Nanobody substitutions against an AlpA family phage regulatory protein

The target was an AlpA family phage regulatory protein from Pseudomonadota: MQTAPQSSEQSNSPPIPIKALRIKDVLEKTGLSRTHTYRLIERGDHPKPIQLSERVFLWDEADIDEWLIAKFKEAR

The starting nanobody, numbered sequentially rather than by an antibody scheme, was: QVQLQESGGGLVQAGGSLRLSCAASAAIEDFFAMGWYRQAPGKERAAAAAAFFVGYTSAADSVKGRFTISRDNAKNTVYLQMNSLKPEDTAVYYCAAADDDDEEWDYWGQGTQVTVSS

Computed backbone of the complex, before any changes:
């Protein structure tokens, strides 16, 4: 495995762990109702899940965290 | 406690179309999923199509391009539009709904017969 020609920490750092969330985990983290979350996703105002299989939908926790940070910044 | 009632089944010639309806006794926008299953004589119940939250859908390979699932939240109703019907589509069609993404269908309808004659 070859080292990339970079001087940033990302060239030699382990990858940032990905934590996948199910809808229940997303609702718990954001504090929003299921219906409100669905409407925001439909409008493009909330991170979209991937569809891993027919019935399994996952979010990257980092996308949810970034979205929340932006929302709190907007309210200031 | 949620009740599902199918309607719209019947006899149709091959190549024809039918639209099935599934009326729910509760608001369907709160379900994670609603779907249609079918059971032909002597066979196991199999998935036909499903609609998930936020507009995602799925369909079995045998019906892709012919069956379309849709929702009408104002009427608490899910539809299955069946086009280009084949005798192999003859079955009892069941509506189902799921409260959340735990891979279980929590509510089932009683079924409606679809018969496709050659």
């Amino acid at each position: 495995m070859q080292t990339a020609p970079q001087s940033s920490e990302q060239s030699n750092s382990p990858p940032i762990p990905i934590k996948a969330l199910r809808i229940k985990d997303v609702l718990e983290k954001t504090g929003l109702s299921r219906t409100h979350t669905y409407r925001l996703i439909e409008r493009g105002d909330h991170p979209k899940p991937i569809q891993l299989s027919e019935r399994v939908f996952l979010w990257d926790e980092a996308d949810i965290d970034e979205w929340l940070i932006a929302k709190f910044k907007e309210a200031r | 406690q949620v009740q599902l009632q199918e309607s719209g089944g019947g006899l149709v010639q091959a190549g024809g179309s039918l639209r099935l309806s599934c009326a729910a006794s509760a608001a369907i926008e709160d379900f994670f999923a609603m779907g249609w299953y079918r059971q032909a004589p002597g066979k196991e119940r199999a998935a036909a199509a499903a609609a998930f939250f936020v507009g995602y859908t799925s369909a079995a390979d045998s019906v892709k391009g012919r069956f379309t699932i849709s929702r009408d939240n104002a009427k608490n109703t899910v539809y299955l539009q069946m086009n280009s019907l084949k005798p192999e589509d003859t079955a009892v069609y069941y509506c189902a709904a799921a409260d959340d993404d735990d891979e279980e269908w929590d509510y089932w309808g009683q079924g409606t017969q679809v018969t496709v004659s050659s």

All structures and changes in binding were computed predictions, not measurements.

1. My guess from the prediction was that F52Y greatly strengthened binding. In CDR2, Phe52 had rested against target Glu54, Arg55 and Phe57. Tyrosine kept those contacts and added a hydrogen bond to Glu54, plausibly the source of the gain. Elsewhere, binder Glu29 gained contacts with target Thr35 and Arg39, while binder Phe53 and Val54 lost some packing. This variant became the current lead.

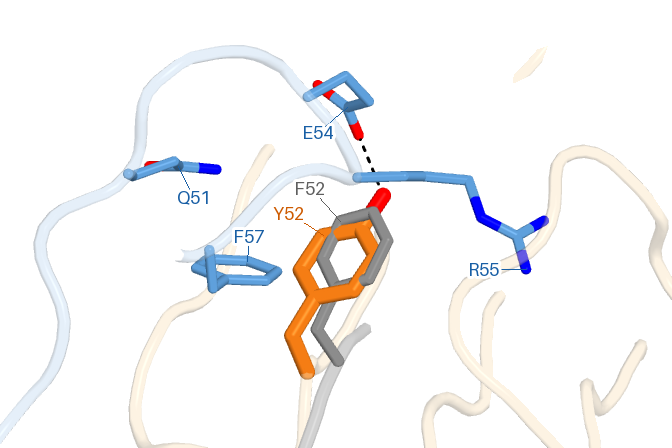
F52Y is shown with target Gln51, Glu54, Arg55 and Phe57, with the old side chain gray, the new one orange and target residues blue. These views use one predicted model apiece and draw its polar contacts as dashes; the text follows the consensus of the predictions, so the two can differ.

2. Next came F31W. Relative to the current lead, predicted affinity was neither clearly raised nor lowered. CDR1 Phe31 had only grazed target Arg34 and Tyr38, and tryptophan merely brushed Tyr38, so the larger ring apparently found little to grip. Phe31 stayed.

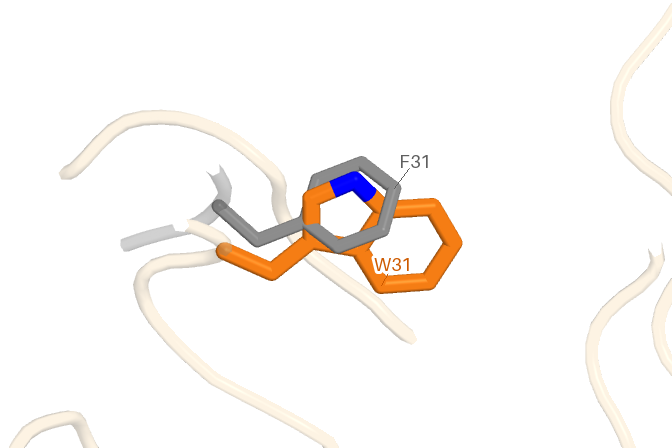
F31W is shown with no target residue near enough to draw.

3. The Y52H variant, built from the current lead, was predicted to be much the weaker binder. It could not be placed reliably on the target. Histidine's smaller, more polar ring may have failed to cover target Arg55 and Phe57 while also reaching Glu54. Tyr52 stayed.

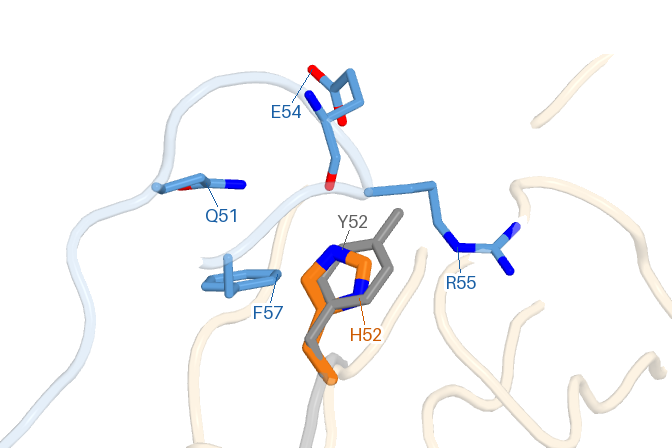
Y52H is shown with target Gln51, Glu54, Arg55 and Phe57.

4. The predicted affinity for G55E/Y56I/D101Q was severely compromised, and no dependable complex emerged. In the lead, CDR2 Gly55 skirted target Lys48, while binder Tyr56 lay against target Lys48, Pro49, Gln51 and Phe57. CDR3 Asp101 formed a salt bridge with target Arg22, which neutral glutamine could not replace. Any of the substitutions could have been responsible, and none was kept.

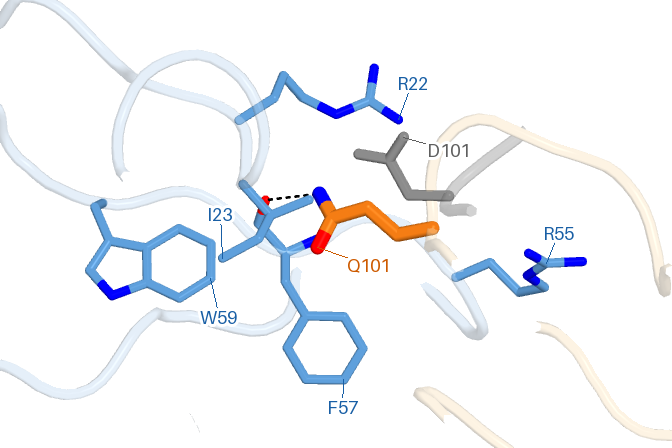
D101Q is shown with target Arg22, Ile23, Arg55, Phe57 and Trp59.

5. With A50L/Y52A/A98P, modelled affinity fell steeply, leaving the binding geometry uncertain. CDR2 Ala50 and CDR3 Ala98 had made only glancing contact with target Glu54 and Arg55, respectively. Losing the ring and hydroxyl of binder Tyr52 was a likely cost, though leucine's bulk or proline's rigidity could also have contributed. The lead was unchanged.

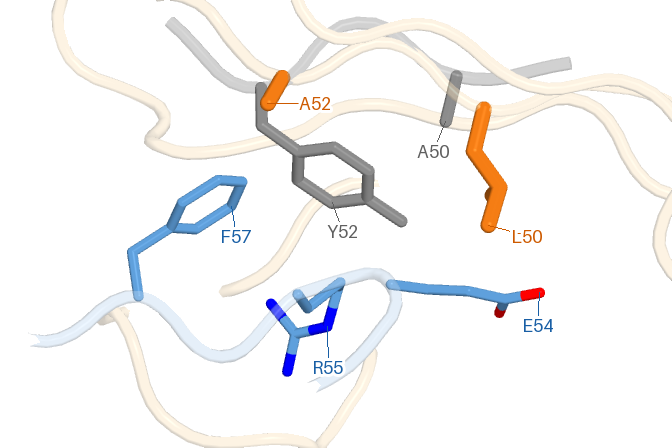
A50L/Y52A is shown with target Glu54, Arg55 and Phe57.

6. Set against the current lead, the D101I variant showed far inferior predicted binding, with no reliable placement. Binder Asp101 had met target Arg22 through a salt bridge and a backbone hydrogen bond, and leaned on target Ile23. Isoleucine might have suited that hydrophobic neighbour, so the result suggested that the negative charge mattered more. Asp101 stayed.

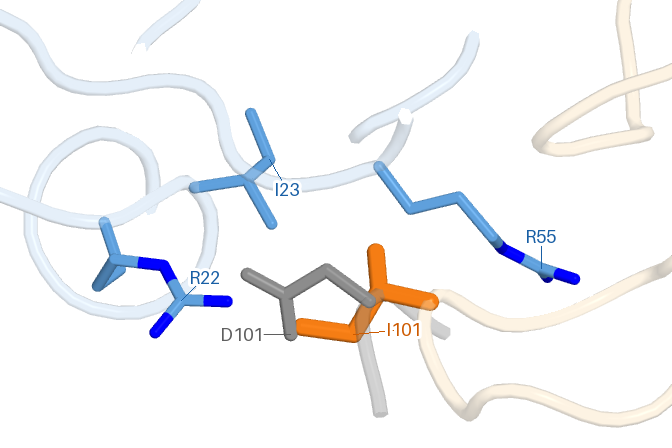
D101I is shown with target Arg22, Ile23 and Arg55.

7. My reading of the prediction was that V54R/D101N/E103D greatly weakened binding. No trustworthy arrangement was found. CDR2 Val54 had nestled among target Tyr38, Pro49, Phe57 and Trp59, probably an awkward site for a long, charged arginine. Asparagine removed the charge facing target Arg22, while CDR3 Glu103 had only skimmed target Arg55. The effects could not be separated, and the variant was dropped.

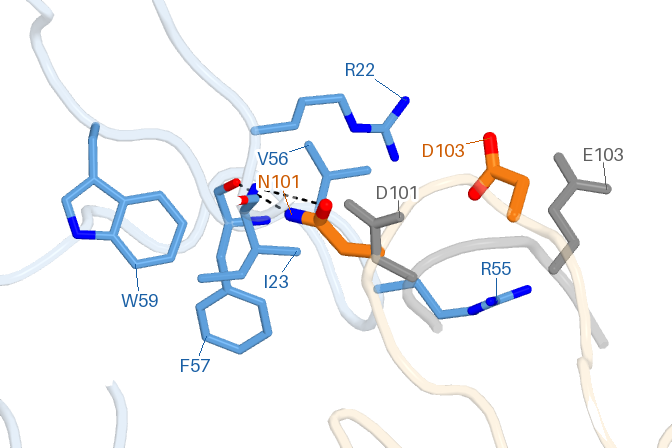
D101N/E103D is shown with target Arg22, Ile23, Arg55, Val56, Phe57 and Trp59.

8. Next came Y52R. Relative to the current lead, computed affinity was sharply lowered, and the complex was unresolved. Arginine removed the aromatic ring lying against target Phe57 and may also have been repelled by target Arg55, despite the acidic Glu54 beside it. Tyr52 was retained.

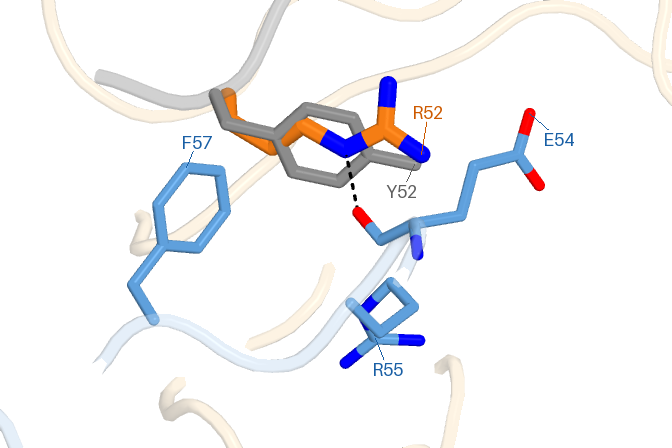
Y52R is shown with target Glu54, Arg55 and Phe57.

9. The G55T variant, built from the current lead, was predicted to be by far the weaker binder and had no credible placement. The faint contact between binder Gly55 and target Lys48 did not explain this. CDR2 may have needed a backbone shape that glycine adopts easily and threonine resists. Gly55 stayed.

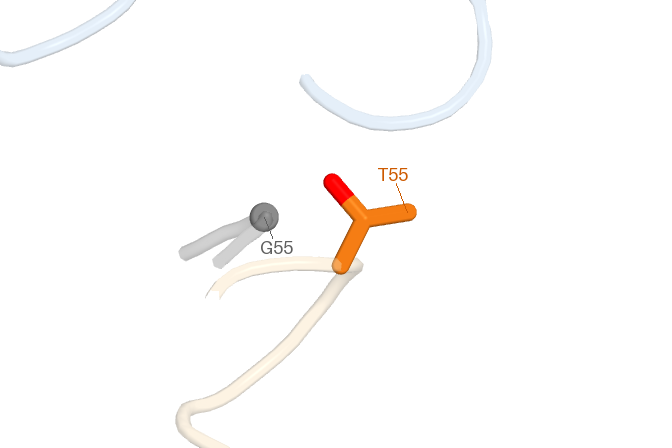
G55T is shown with no target residue near enough to draw.

10. The predicted affinity for F53G was improved. CDR2 Phe53 had pressed against target Tyr38, which glycine scarcely reached. Meanwhile, binder Asp30 and Tyr52 gained backbone-involving hydrogen bonds with target Arg34 and Glu54, respectively, and binder Phe32 met target Arg55, although binder Glu29 lost its hydrogen bond to target Thr35. Removing the ring may have let the loops settle better. This variant became the current lead.

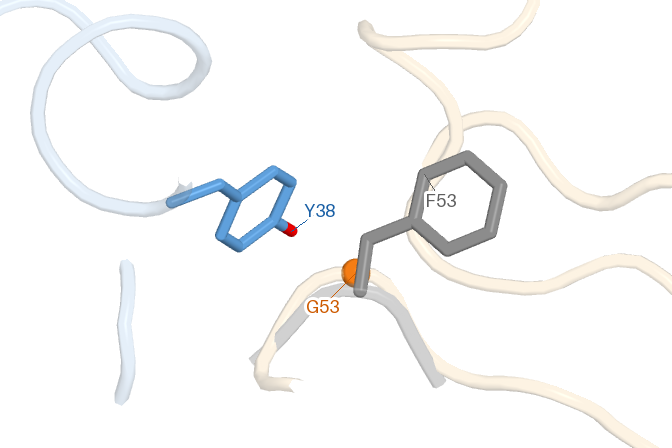
F53G is shown with target Tyr38.

11. With F31L, expected affinity stayed about where it was. Leucine, like phenylalanine, only brushed target Tyr38. Together with the tryptophan result, this suggested a peripheral position indifferent among these hydrophobic side chains. The substitution was not kept.

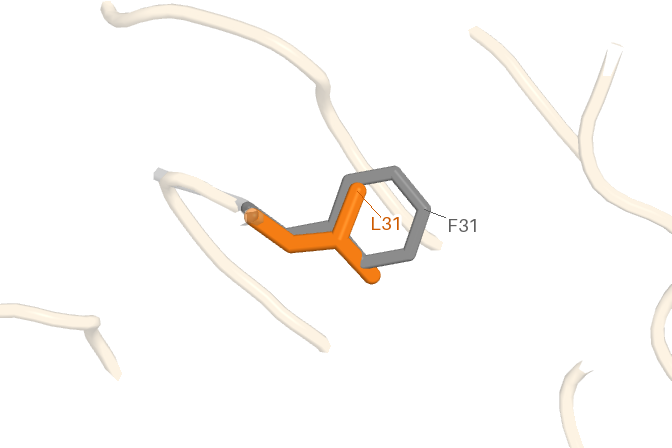
F31L is shown with no target residue near enough to draw.

12. Set against the current lead, the D102S variant was essentially indistinguishable in predicted binding. CDR3 Asp102 had hardly reached target Arg55. Serine gained a backbone hydrogen bond to it, but binder Asp101 lost its own to target Arg22, perhaps an even trade. Asp102 stayed.

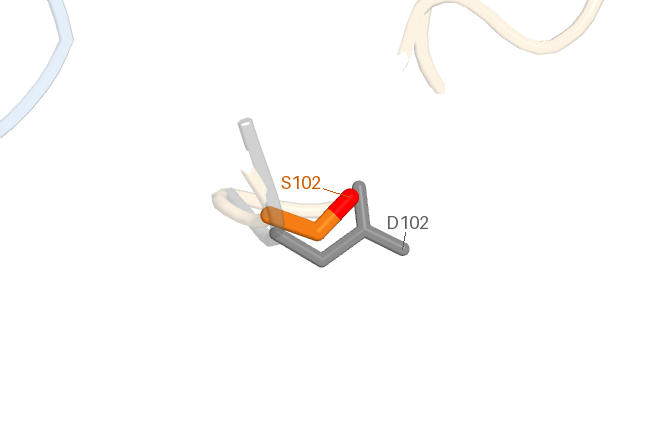
D102S is shown with no target residue near enough to draw.

13. My guess from the prediction was that Y56S weakened binding. Binder Tyr56 had spread across target Lys48, Pro49, Gln51 and Phe57 and hydrogen-bonded to the Pro49 backbone. Serine kept only marginal contact with Gln51 and Phe57. Despite its hydroxyl, it was apparently too short to stand in for tyrosine, which was retained.

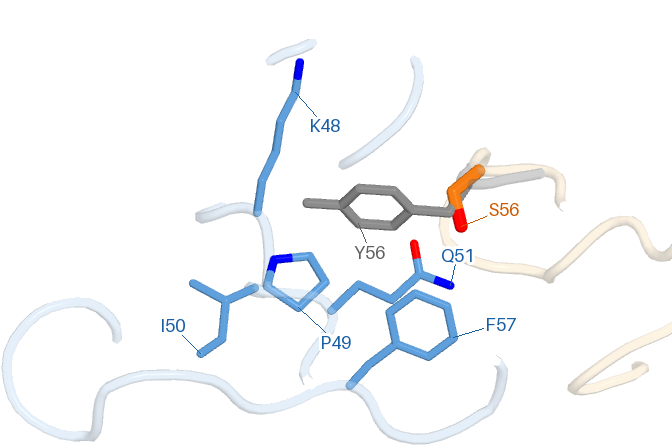
Y56S is shown with target Lys48, Pro49, Ile50, Gln51 and Phe57.

14. The predicted affinity for G53T was severely compromised. Threonine restored packing against target Tyr38, but binder Val54 lost contact with target Ile41. Both phenylalanine and threonine thus fared worse than glycine at binder position 53, suggesting that room or backbone freedom was worth more there than added contact. Gly53 stayed.

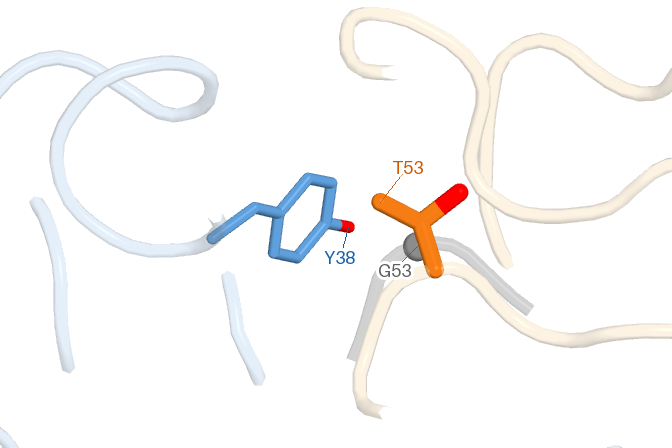
G53T is shown with target Tyr38.

15. Next came E29S/D30S/W105D. Relative to the current lead, predicted affinity was raised. In CDR1, Ser29 gave up a salt bridge to target Arg39, and Ser30 lost a hydrogen bond to target Thr35 but kept the backbone bond to Arg34. In CDR3, Trp105 had only grazed target Arg55, whereas aspartate formed a salt bridge with it. Binder Asp100, Asp101 and Glu104 lost backbone hydrogen bonds. The new charge pair may have outweighed these losses, but no substitution was tested alone. All three entered the current lead.

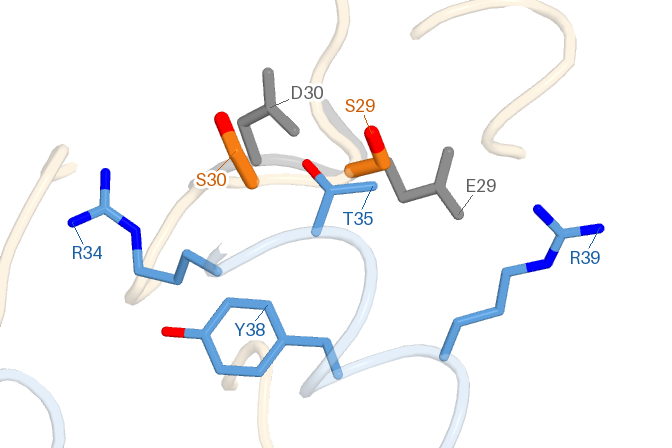
E29S/D30S is shown with target Arg34, Thr35, Tyr38 and Arg39.

16. With S30Y/Y52D/D102K, modelled affinity fell sharply, and no reliable complex was obtained. Binder Ser30 had made a backbone hydrogen bond to target Arg34, and binder Asp102 had lain at the edge of target Arg55, where lysine risked repulsion. Losing the binder's Tyr52 ring fitted the earlier setbacks at that position, though its share could not be isolated. The variant was dropped.

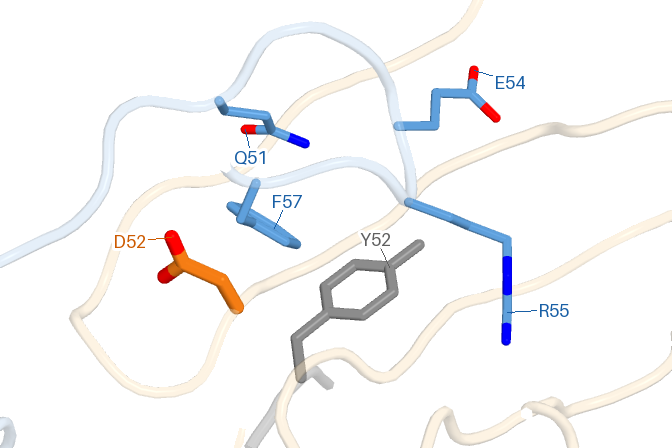
Y52D is shown with target Gln51, Glu54, Arg55 and Phe57.

The best design was variant 15, carrying E29S/D30S/F52Y/F53G/W105D. It had a confidently modelled interface and was predicted to bind far better than the starting nanobody. Its sequence was: QVQLQESGGGLVQAGGSLRLSCAASAAISSFFAMGWYRQAPGKERAAAAAAYGVGYTSAADSVKGRFTISRDNAKNTVYLQMNSLKPEDTAVYYCAAADDDDEEDDYWGQGTQVTVSS

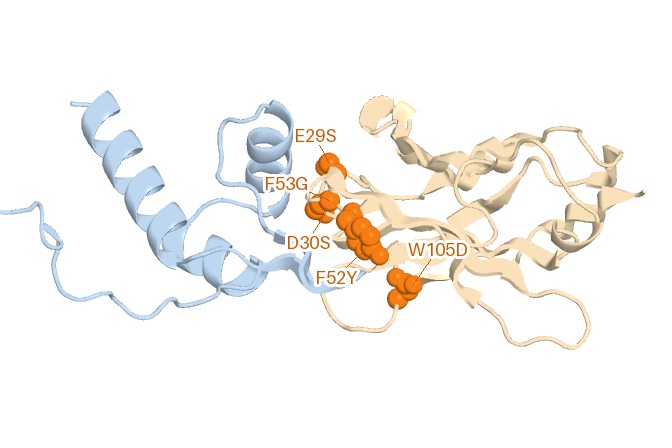
The whole final complex is shown with the target pale blue, the binder pale orange and side chains that differ from the start as orange spheres.

The predictions favored an aromatic and hydrophobic cluster around target Phe57, supplied by binder Phe32, Tyr52, Val54 and Tyr56. Tyrosine suited positions 52 and 56, apparently by combining a broad ring with a hydrogen bond to the target backbone at Glu54 or Pro49. Acidic CDR3 side chains complemented the target's arginines, with binder Asp101 paired to Arg22 and binder Asp105 to Arg55, although Asp105 was never tested alone. Binder Ser58 hydrogen-bonded to target Glu54, and binder Ser30 and Asp99 made backbone hydrogen bonds to target Arg34.

The predictions also favored glycine at binder positions 53 and 55, while the changes tried singly at 31 and 102 made little difference. They argued against adding bulk at those glycines, replacing either interface tyrosine with a smaller or charged residue, and removing the negative charge at binder position 101.